# Reading a minibinder's interface with a DUF35 protein

The target is a DUF35 domain-containing protein from Burkholderiaceae. Its site consists mostly of strands, with exposed backbone and hydrophobic side chains bordered by charged ones. An 87-residue minibinder meets it mainly through helix 2 and strand 4.

Target sequence: MAALTVFECAACGHREFPRPLLCPACGGMQFVAADAGRGRVEEVTALHRRSADGDELAWLATVLTGAGPRVIARLDDAPGQGAVVALRIDADGAIRAEPV

Starting binder: GRFDPFDKDESPGVEKYDLKEFEKEAKKNKIIRMFYRIIRFNNIYLEIKSIYAKKDENNPNVFYFKLKILKGGKKKDELYRHEVIDQ

This is the structural model for those sequences.
């Protein structure tokens, strides 16, 4: 698990997640990593997924990062709206949020 | 086994989308937008052929989604019950 970074346009500084092909603000194609910082939980959902591989239940949140972009992160528990969280990402791209 | 809310004939309240249509709907509908973000972060995103959506008849915070996925020539369905948690 590593601290979450977002994509910052090298030309204009617009920040986005996930990586866009073109910067939506200026059309630039080059991006650098920027730390996401701590996030604030905005919305929480319970998602029950059924597939050929079985059933899965997850708590998911829309998290507004300190860097600006919103991400979807998995929670171990269902914290209330407005909770401040640390954000990490694994090698598979799964984002997790933990209360601070 | 859990009942499939899309298993019956095409009934009122079921909407069908391709990915482009679903993205446009996400701009107008907060619950669709959150589910769109979930699938956008998913490694199957480009393999999704269609998305079916239906509101729960009794709980306005619950939506059902069905993704029809074609991966490696094989068709797969994934069902989701998506419940927004109010505070």
């Amino acid at each position: 698990m590593a601290a979450l970074t977002v994509f910052e346009c090298a030309a204009c500084g617009h920040r986005e997640f996930p990586r866009p092909l073109l910067c939506p603000a200026c059309g630039g194609m080059q991006f650098v990593a920027a730390d996401a910082g701590r996030g604030r939980v905005e919305e929480v959902t319970a998602l029950h997924r059924r597939s050929a591989d079985g059933d899965e239940l997850a708590w998911l949140a829309t998290v507004l990062t300190g860097a600006g972009p919103r991400v979807i992160a998995r929670l171990d528990d269902a914290p209330g709206q407005g909770a401040v969280v640390a954000l990490r990402i694994d090698a598979d791209g799964a984002i997790r949020a933990e209360p601070v | 086994g859990r009942f499939d809310p899309f298993d019956k004939d095409e009934s009122p309240g079921v909407e069908k989308y391709d990915l482009k249509e679903f993205e446009k709907e996400a701009k107008k509908n907060k619950i669709i937008r959150m589910f769109y973000r979930i699938i956008r972060f998913n490694n199957i995103y480009l393999e999704i052929k269609s998305i079916y959506a239906k509101k729960d008849e009794n709980n306005p915070n619950v939506f059902y989604f069905k993704l029809k996925i074609l991966k490696g020539g094989k068709k797969k369905d994934e069902l989701y019950r998506h419940e927004v948690i109010d505070q």

All structures and binding effects here are computed, not measured. Each design mutates the incumbent, the best binder so far, and its mutations carry forward only if it becomes the new incumbent.

## Helix 2 and the N-terminal loop

Design 1. Binder Met34, in helix 2, rests against target Glu43 and Thr45. What does M34Y do?

Prediction: The design binds worse in the model. Tyrosine keeps target Glu43 but loses Thr45, although binder Phe3 gains target His48. A rigid ring may fit here less well than flexible methionine.

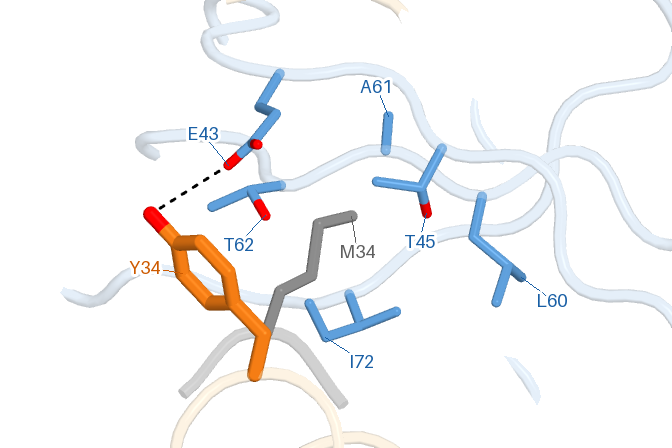
M34Y near target Glu43 and Thr45, with the old side chain gray, the new orange and target residues blue. The close-ups each come from a single predicted structure, whose polar contacts are dashed; the text counts only contacts that most of the models share.

Design 2. Binder Arg2, in a loop, lies against target Arg50, while Tyr80 in binder strand 4 touches target Leu47 and Arg49. What follows from R2L with Y80F?

Prediction: A large predicted gain makes this the incumbent. Leu2 packs against target Arg50 and adds a backbone hydrogen bond to it, while Phe80 keeps tyrosine's partners. Relief of repulsion between arginines is a plausible reason, though neither mutation is tested alone.

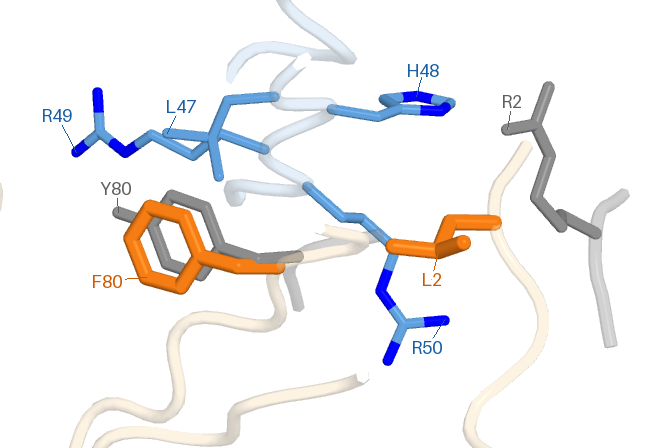
R2L and Y80F with target Leu47, His48, Arg49 and Arg50.

## Strand 4 and the helix face

Design 3. Binder Lys75, in strand 4, has no lasting target contact. Does K75E matter?

Prediction: It is predicted to be harmless but no improvement, so the incumbent stays. Some contacts shift elsewhere, but Glu75 also stays clear of the target, which probably explains why reversing the charge is tolerated.

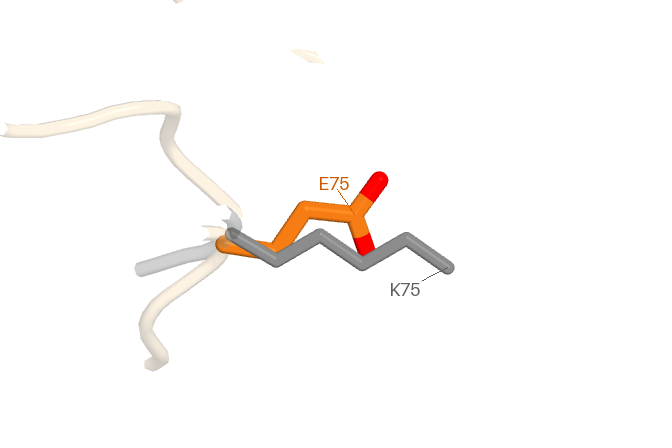
K75E, with no target residue near enough to draw.

Design 4. Binder Arg37, in helix 2, touches target Ile72 and the like-charged Arg70. Binder Phe80 covers target Leu47 and Arg49. How does R37V with F80V fare?

Prediction: It comes out far behind in the prediction. Val37 retains only target Ile72, and Val80 only target Leu47. Lost packing from the two shorter side chains may outweigh any relief of repulsion.

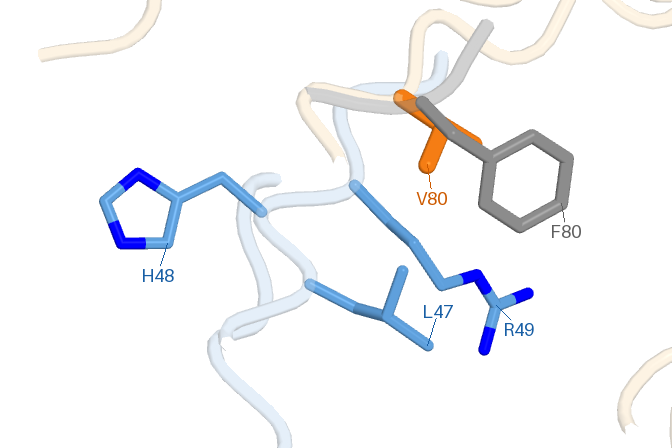
F80V beside target Leu47, His48 and Arg49.

Design 5. Binder Phe41, in helix 2, sits among target Phe17, Pro18, Val71, Ile72 and Ile95. Binder Leu79, in strand 4, meets target Arg50 through packing and a backbone hydrogen bond. What about F41V with L79E?

Prediction: Predicted affinity is lower. Val41 only grazes target Phe17 and Ile72, and Glu79 keeps the backbone bond without the packing. Either loss could contribute.

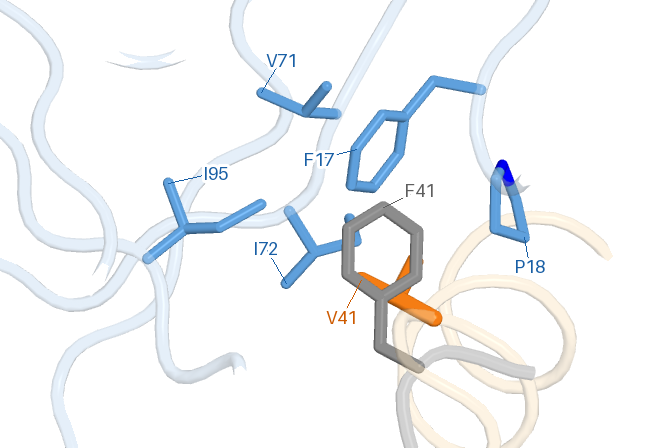
F41V among target Phe17, Pro18 and Ile72.

Design 6. Binder Lys30, in helix 2, forms a salt bridge with target Glu43, and binder Arg37 contacts target Arg70 and Ile72. What do K30H and R37Y bring?

Prediction: They bring a predicted loss. His30 touches and hydrogen-bonds to target Glu43, while Tyr37 lies against target Pro18 and Ile72. These contacts may not repay the loss of two salt bridges, Lys30's and one from binder Asp4 to target Arg50.

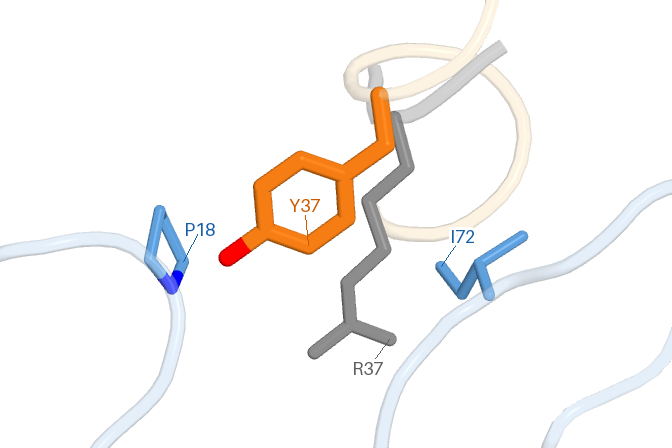
R37Y near target Pro18 and Ile72, with the old binder laid onto the new pose.

Design 7. Binder Phe41 occupies the patch around target Phe17 and Ile72, and binder Phe80 spans target Leu47 and Arg49. What happens with F41E and F80I?

Prediction: The design is predicted to bind far worse. Glu41 scarcely reaches target Pro18 and Ile72, and Ile80 holds only target Leu47. Placing charge at a hydrophobic patch and removing the ring at 80 may both be costly.

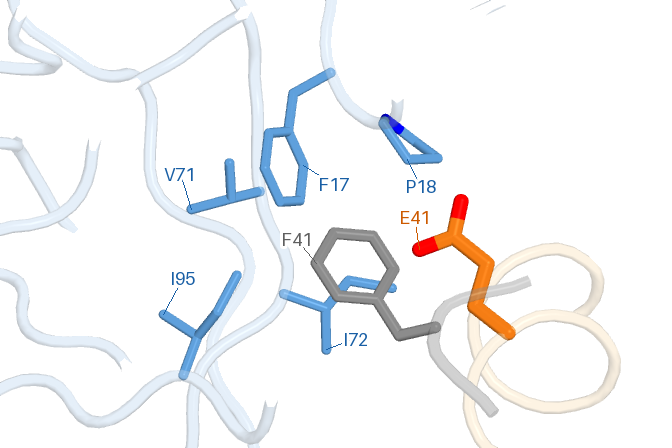
F41E with target Phe17, Pro18 and Ile72.

Design 8. Binder Arg37 leans on target Arg70 and Ile72, and binder Leu79 on target Arg50. Where does R37Y with L79D land?

Prediction: The predicted loss is large. Tyr37 now merely brushes target Ile72, Asp79 keeps just its backbone bond, and binder Ile38 loses target Ile72. Thinner packing on both helix and strand is a likely cause.

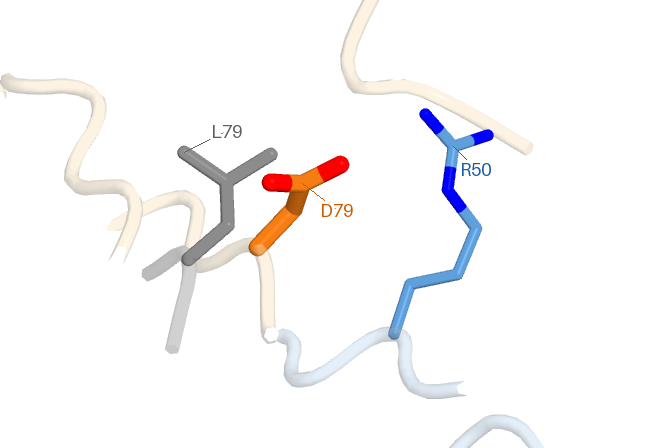
L79D beside target Arg50.

## Around target Leu47 and Thr45

Design 9. Binder Phe35, in helix 2, shares target Leu47 with binder Phe80, which also touches target Arg49. What comes of F35L with F80N?

Prediction: Predicted affinity is far lower. The binder cannot be placed reliably, so no contacts explain the result. Removing two rings from one target leucine may undermine a hydrophobic cluster.

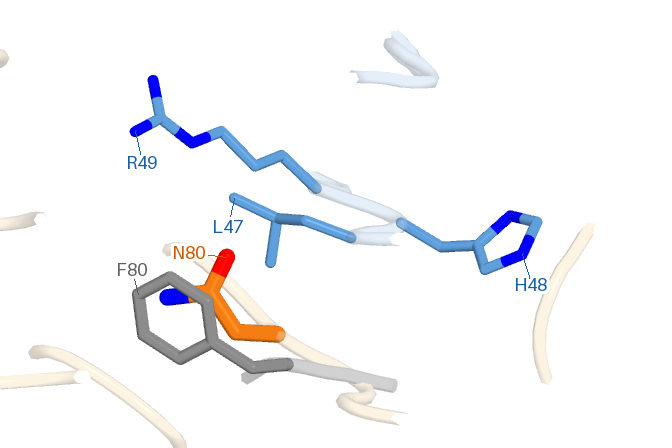
F80N with target Leu47, His48 and Arg49.

Design 10. Binder His82, in strand 4, touches target Thr45 and Leu47, while the binder's terminal Gln87 skims target Gln81. How do H82T and Q87N perform?

Prediction: Together they are predicted to be very harmful. Thr82 keeps target Thr45 but loses Leu47, and Asn87 has no stable partner. Position 82 seems the likelier cause, given its closer contact, but is not isolated here.

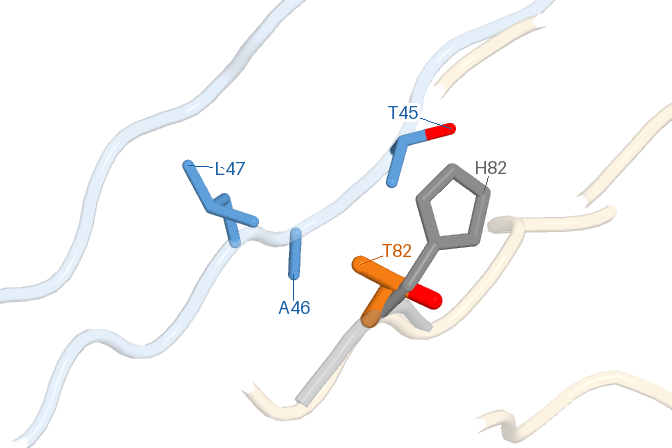
H82T beside target Thr45, Ala46 and Leu47.

Design 11. Binder Phe80 lies across target Leu47 and Arg49. What does F80K do alone?

Prediction: It produces a large predicted loss, with no dependable binding pose. Lysine presumably suits neither partner, offering the leucine no ring and bringing positive charge toward the arginine.

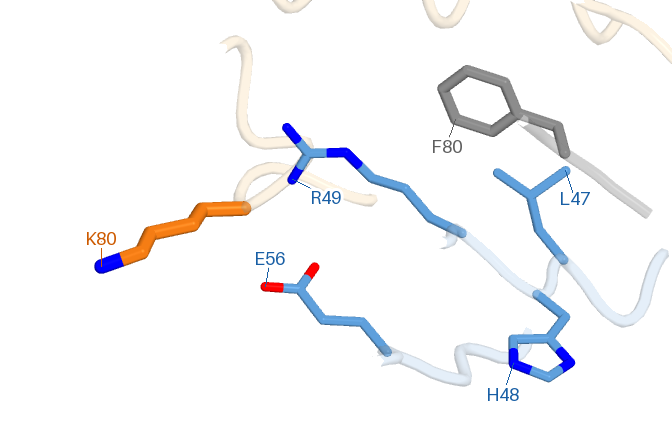
F80K near target Leu47, Arg49 and Glu56, with the variant laid onto the earlier design's pose.

## The patch around target Phe17 and Ile72

Design 12. Binder Phe41 contacts target Phe17, Pro18, Val71, Ile72 and Ile95. What is the effect of F41Q?

Prediction: The design is predicted to bind better and becomes the incumbent. Gln41 still packs against target Phe17 and Ile72 and hydrogen-bonds to the Ile72 backbone. Binder Arg40 also gains a salt bridge to target Glu16. Glutamine probably suits the patch because it reaches further than valine and, unlike glutamate, is neutral and can donate a hydrogen bond.

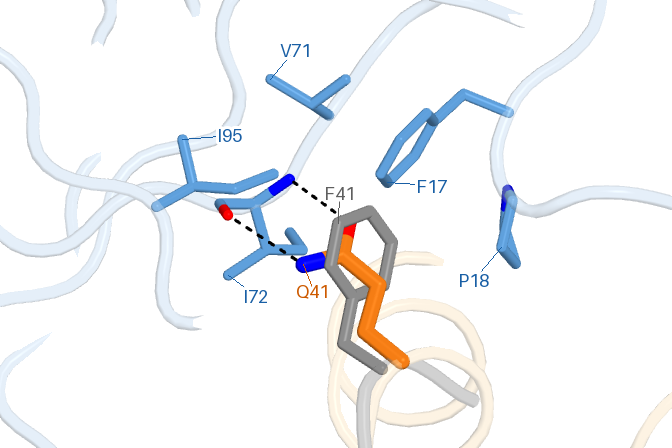
F41Q among target Phe17, Pro18, Val71, Ile72 and Ile95.

## The paired strands and their neighbors

Design 13. Binder His82 touches target Thr45 and Leu47 and, in this incumbent, hydrogen-bonds to that threonine. How does H82F compare?

Prediction: It comes out behind in the prediction. Phe82 preserves both packing contacts but cannot make the hydrogen bond, suggesting that histidine's polar ring supplies more than bulk.

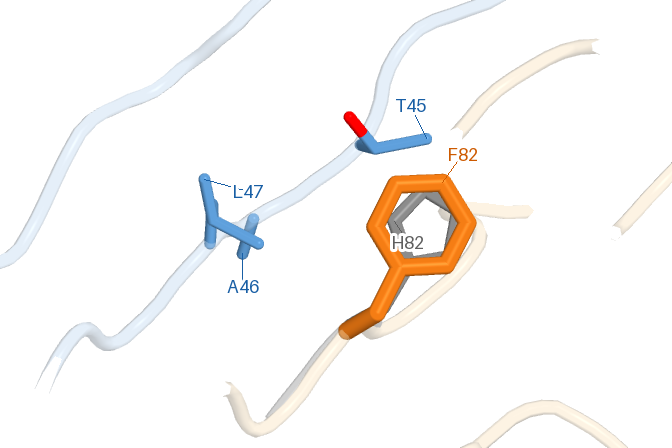
H82F next to target Thr45, Ala46 and Leu47.

Design 14. Binder Arg40, in helix 2, pairs with target Glu16 and touches Pro18. Binder His82 bonds to target Thr45 and touches Leu47. What about R40W with H82V?

Prediction: The pair is predicted to be harmful. Both new residues keep their packing partners, but the salt bridge and hydrogen bond disappear, and binder Phe35 and Ile38 lose target Leu47. The remaining packing apparently cannot compensate.

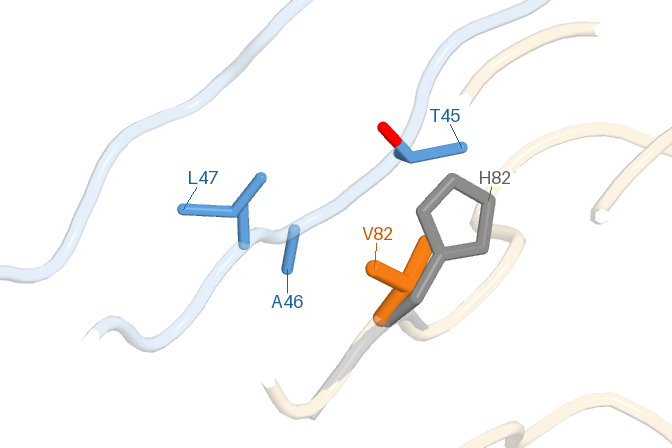
H82V alongside target Thr45, Ala46 and Leu47.

Design 15. Binder Leu2 contacts target His48 and Arg50, and binder Gln41 contacts target Phe17 and Ile72. What results from L2E with Q41F?

Prediction: Predicted affinity is much lower. Glu2 finds no steady contact, despite a charge opposite to target Arg50. Phe41 packs more broadly but lacks glutamine's hydrogen bond, and binder Arg40 loses its salt bridge. Design 12 suggests that the reversion explains part of the loss, and Glu2 probably adds to it.

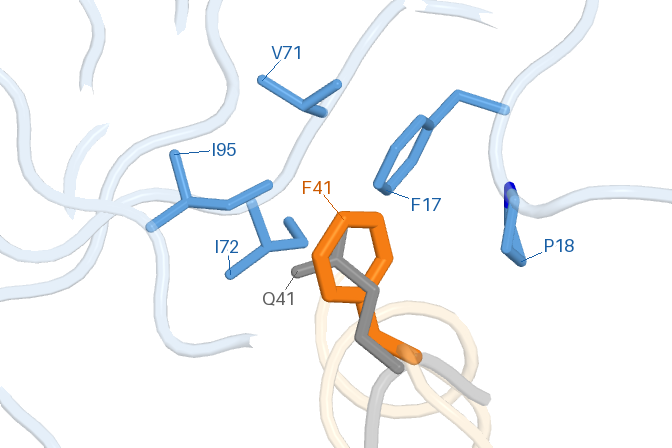
Q41F among target Phe17, Val71, Ile72 and Ile95.

Design 16. Binder Phe80 still rests on target Leu47 and Arg49. What does F80G change?

Prediction: The design is predicted to bind far worse. Glycine hardly meets target Leu47 and His48, and binder Phe35 and Ile38 also lose that leucine. The ring therefore seems to support neighboring contacts as well as its own.

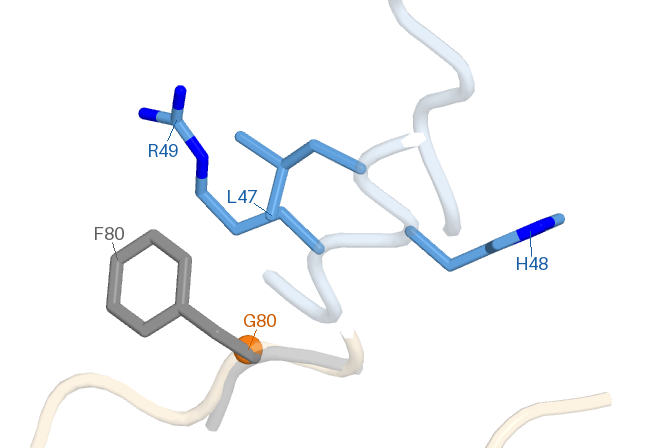
F80G near target Leu47, His48 and Arg49.

Design 17. In strand 4, binder Glu78 forms a salt bridge with target Arg49 and touches Ser51, while binder Arg81 pairs backbones with target His48. How does E78L with R81E fare?

Prediction: The result is a predicted loss. Leu78 only grazes target Arg49. Glu81 keeps the backbone bond, packs against target His48 and forms a salt bridge with target Arg50, but binder Leu2 loses both those partners. The new bridge may not offset the contacts surrendered.

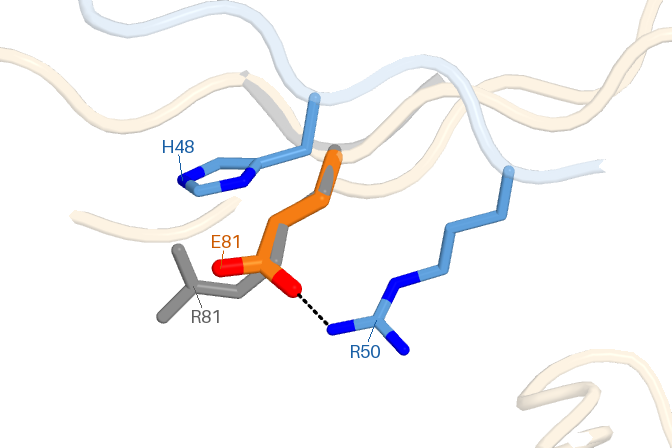
R81E beside target His48 and Arg50.

## The whole interface

The best overall is design 12, which carries R2L, Y80F and F41Q and is predicted to bind far better than the start.

Final binder: GLFDPFDKDESPGVEKYDLKEFEKEAKKNKIIRMFYRIIRQNNIYLEIKSIYAKKDENNPNVFYFKLKILKGGKKKDELFRHEVIDQ

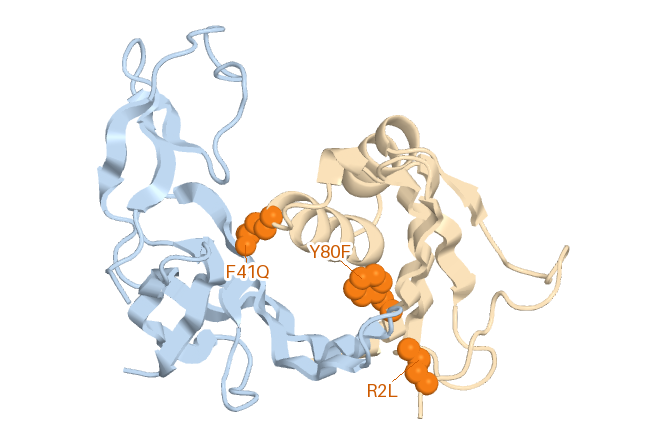
The final complex, with the target pale blue, the binder pale orange and side chains that differ from the start as orange spheres.

The predictions favor a binder strand whose residues 79, 81, 83 and 85 pair backbones with target Arg50, His48, Ala46 and Val44. They favor phenylalanine at binder position 80, joined by hydrophobic Phe35 and Ile38 around target Leu47, and methionine over tyrosine at 34.

Side chains that both pack and hydrogen-bond do best at binder positions 41 and 82, namely glutamine and histidine. Evidence from paired mutations also supports the binder's leucines at 2 and 79, its long Arg37, and its salt bridges from Arg40 and Glu78.

The predictions disfavor lysine or glycine at binder position 80 and phenylalanine at 82. Less directly, they argue against other small side chains at those two positions, charge at 2, and acidic residues at 41 or 79.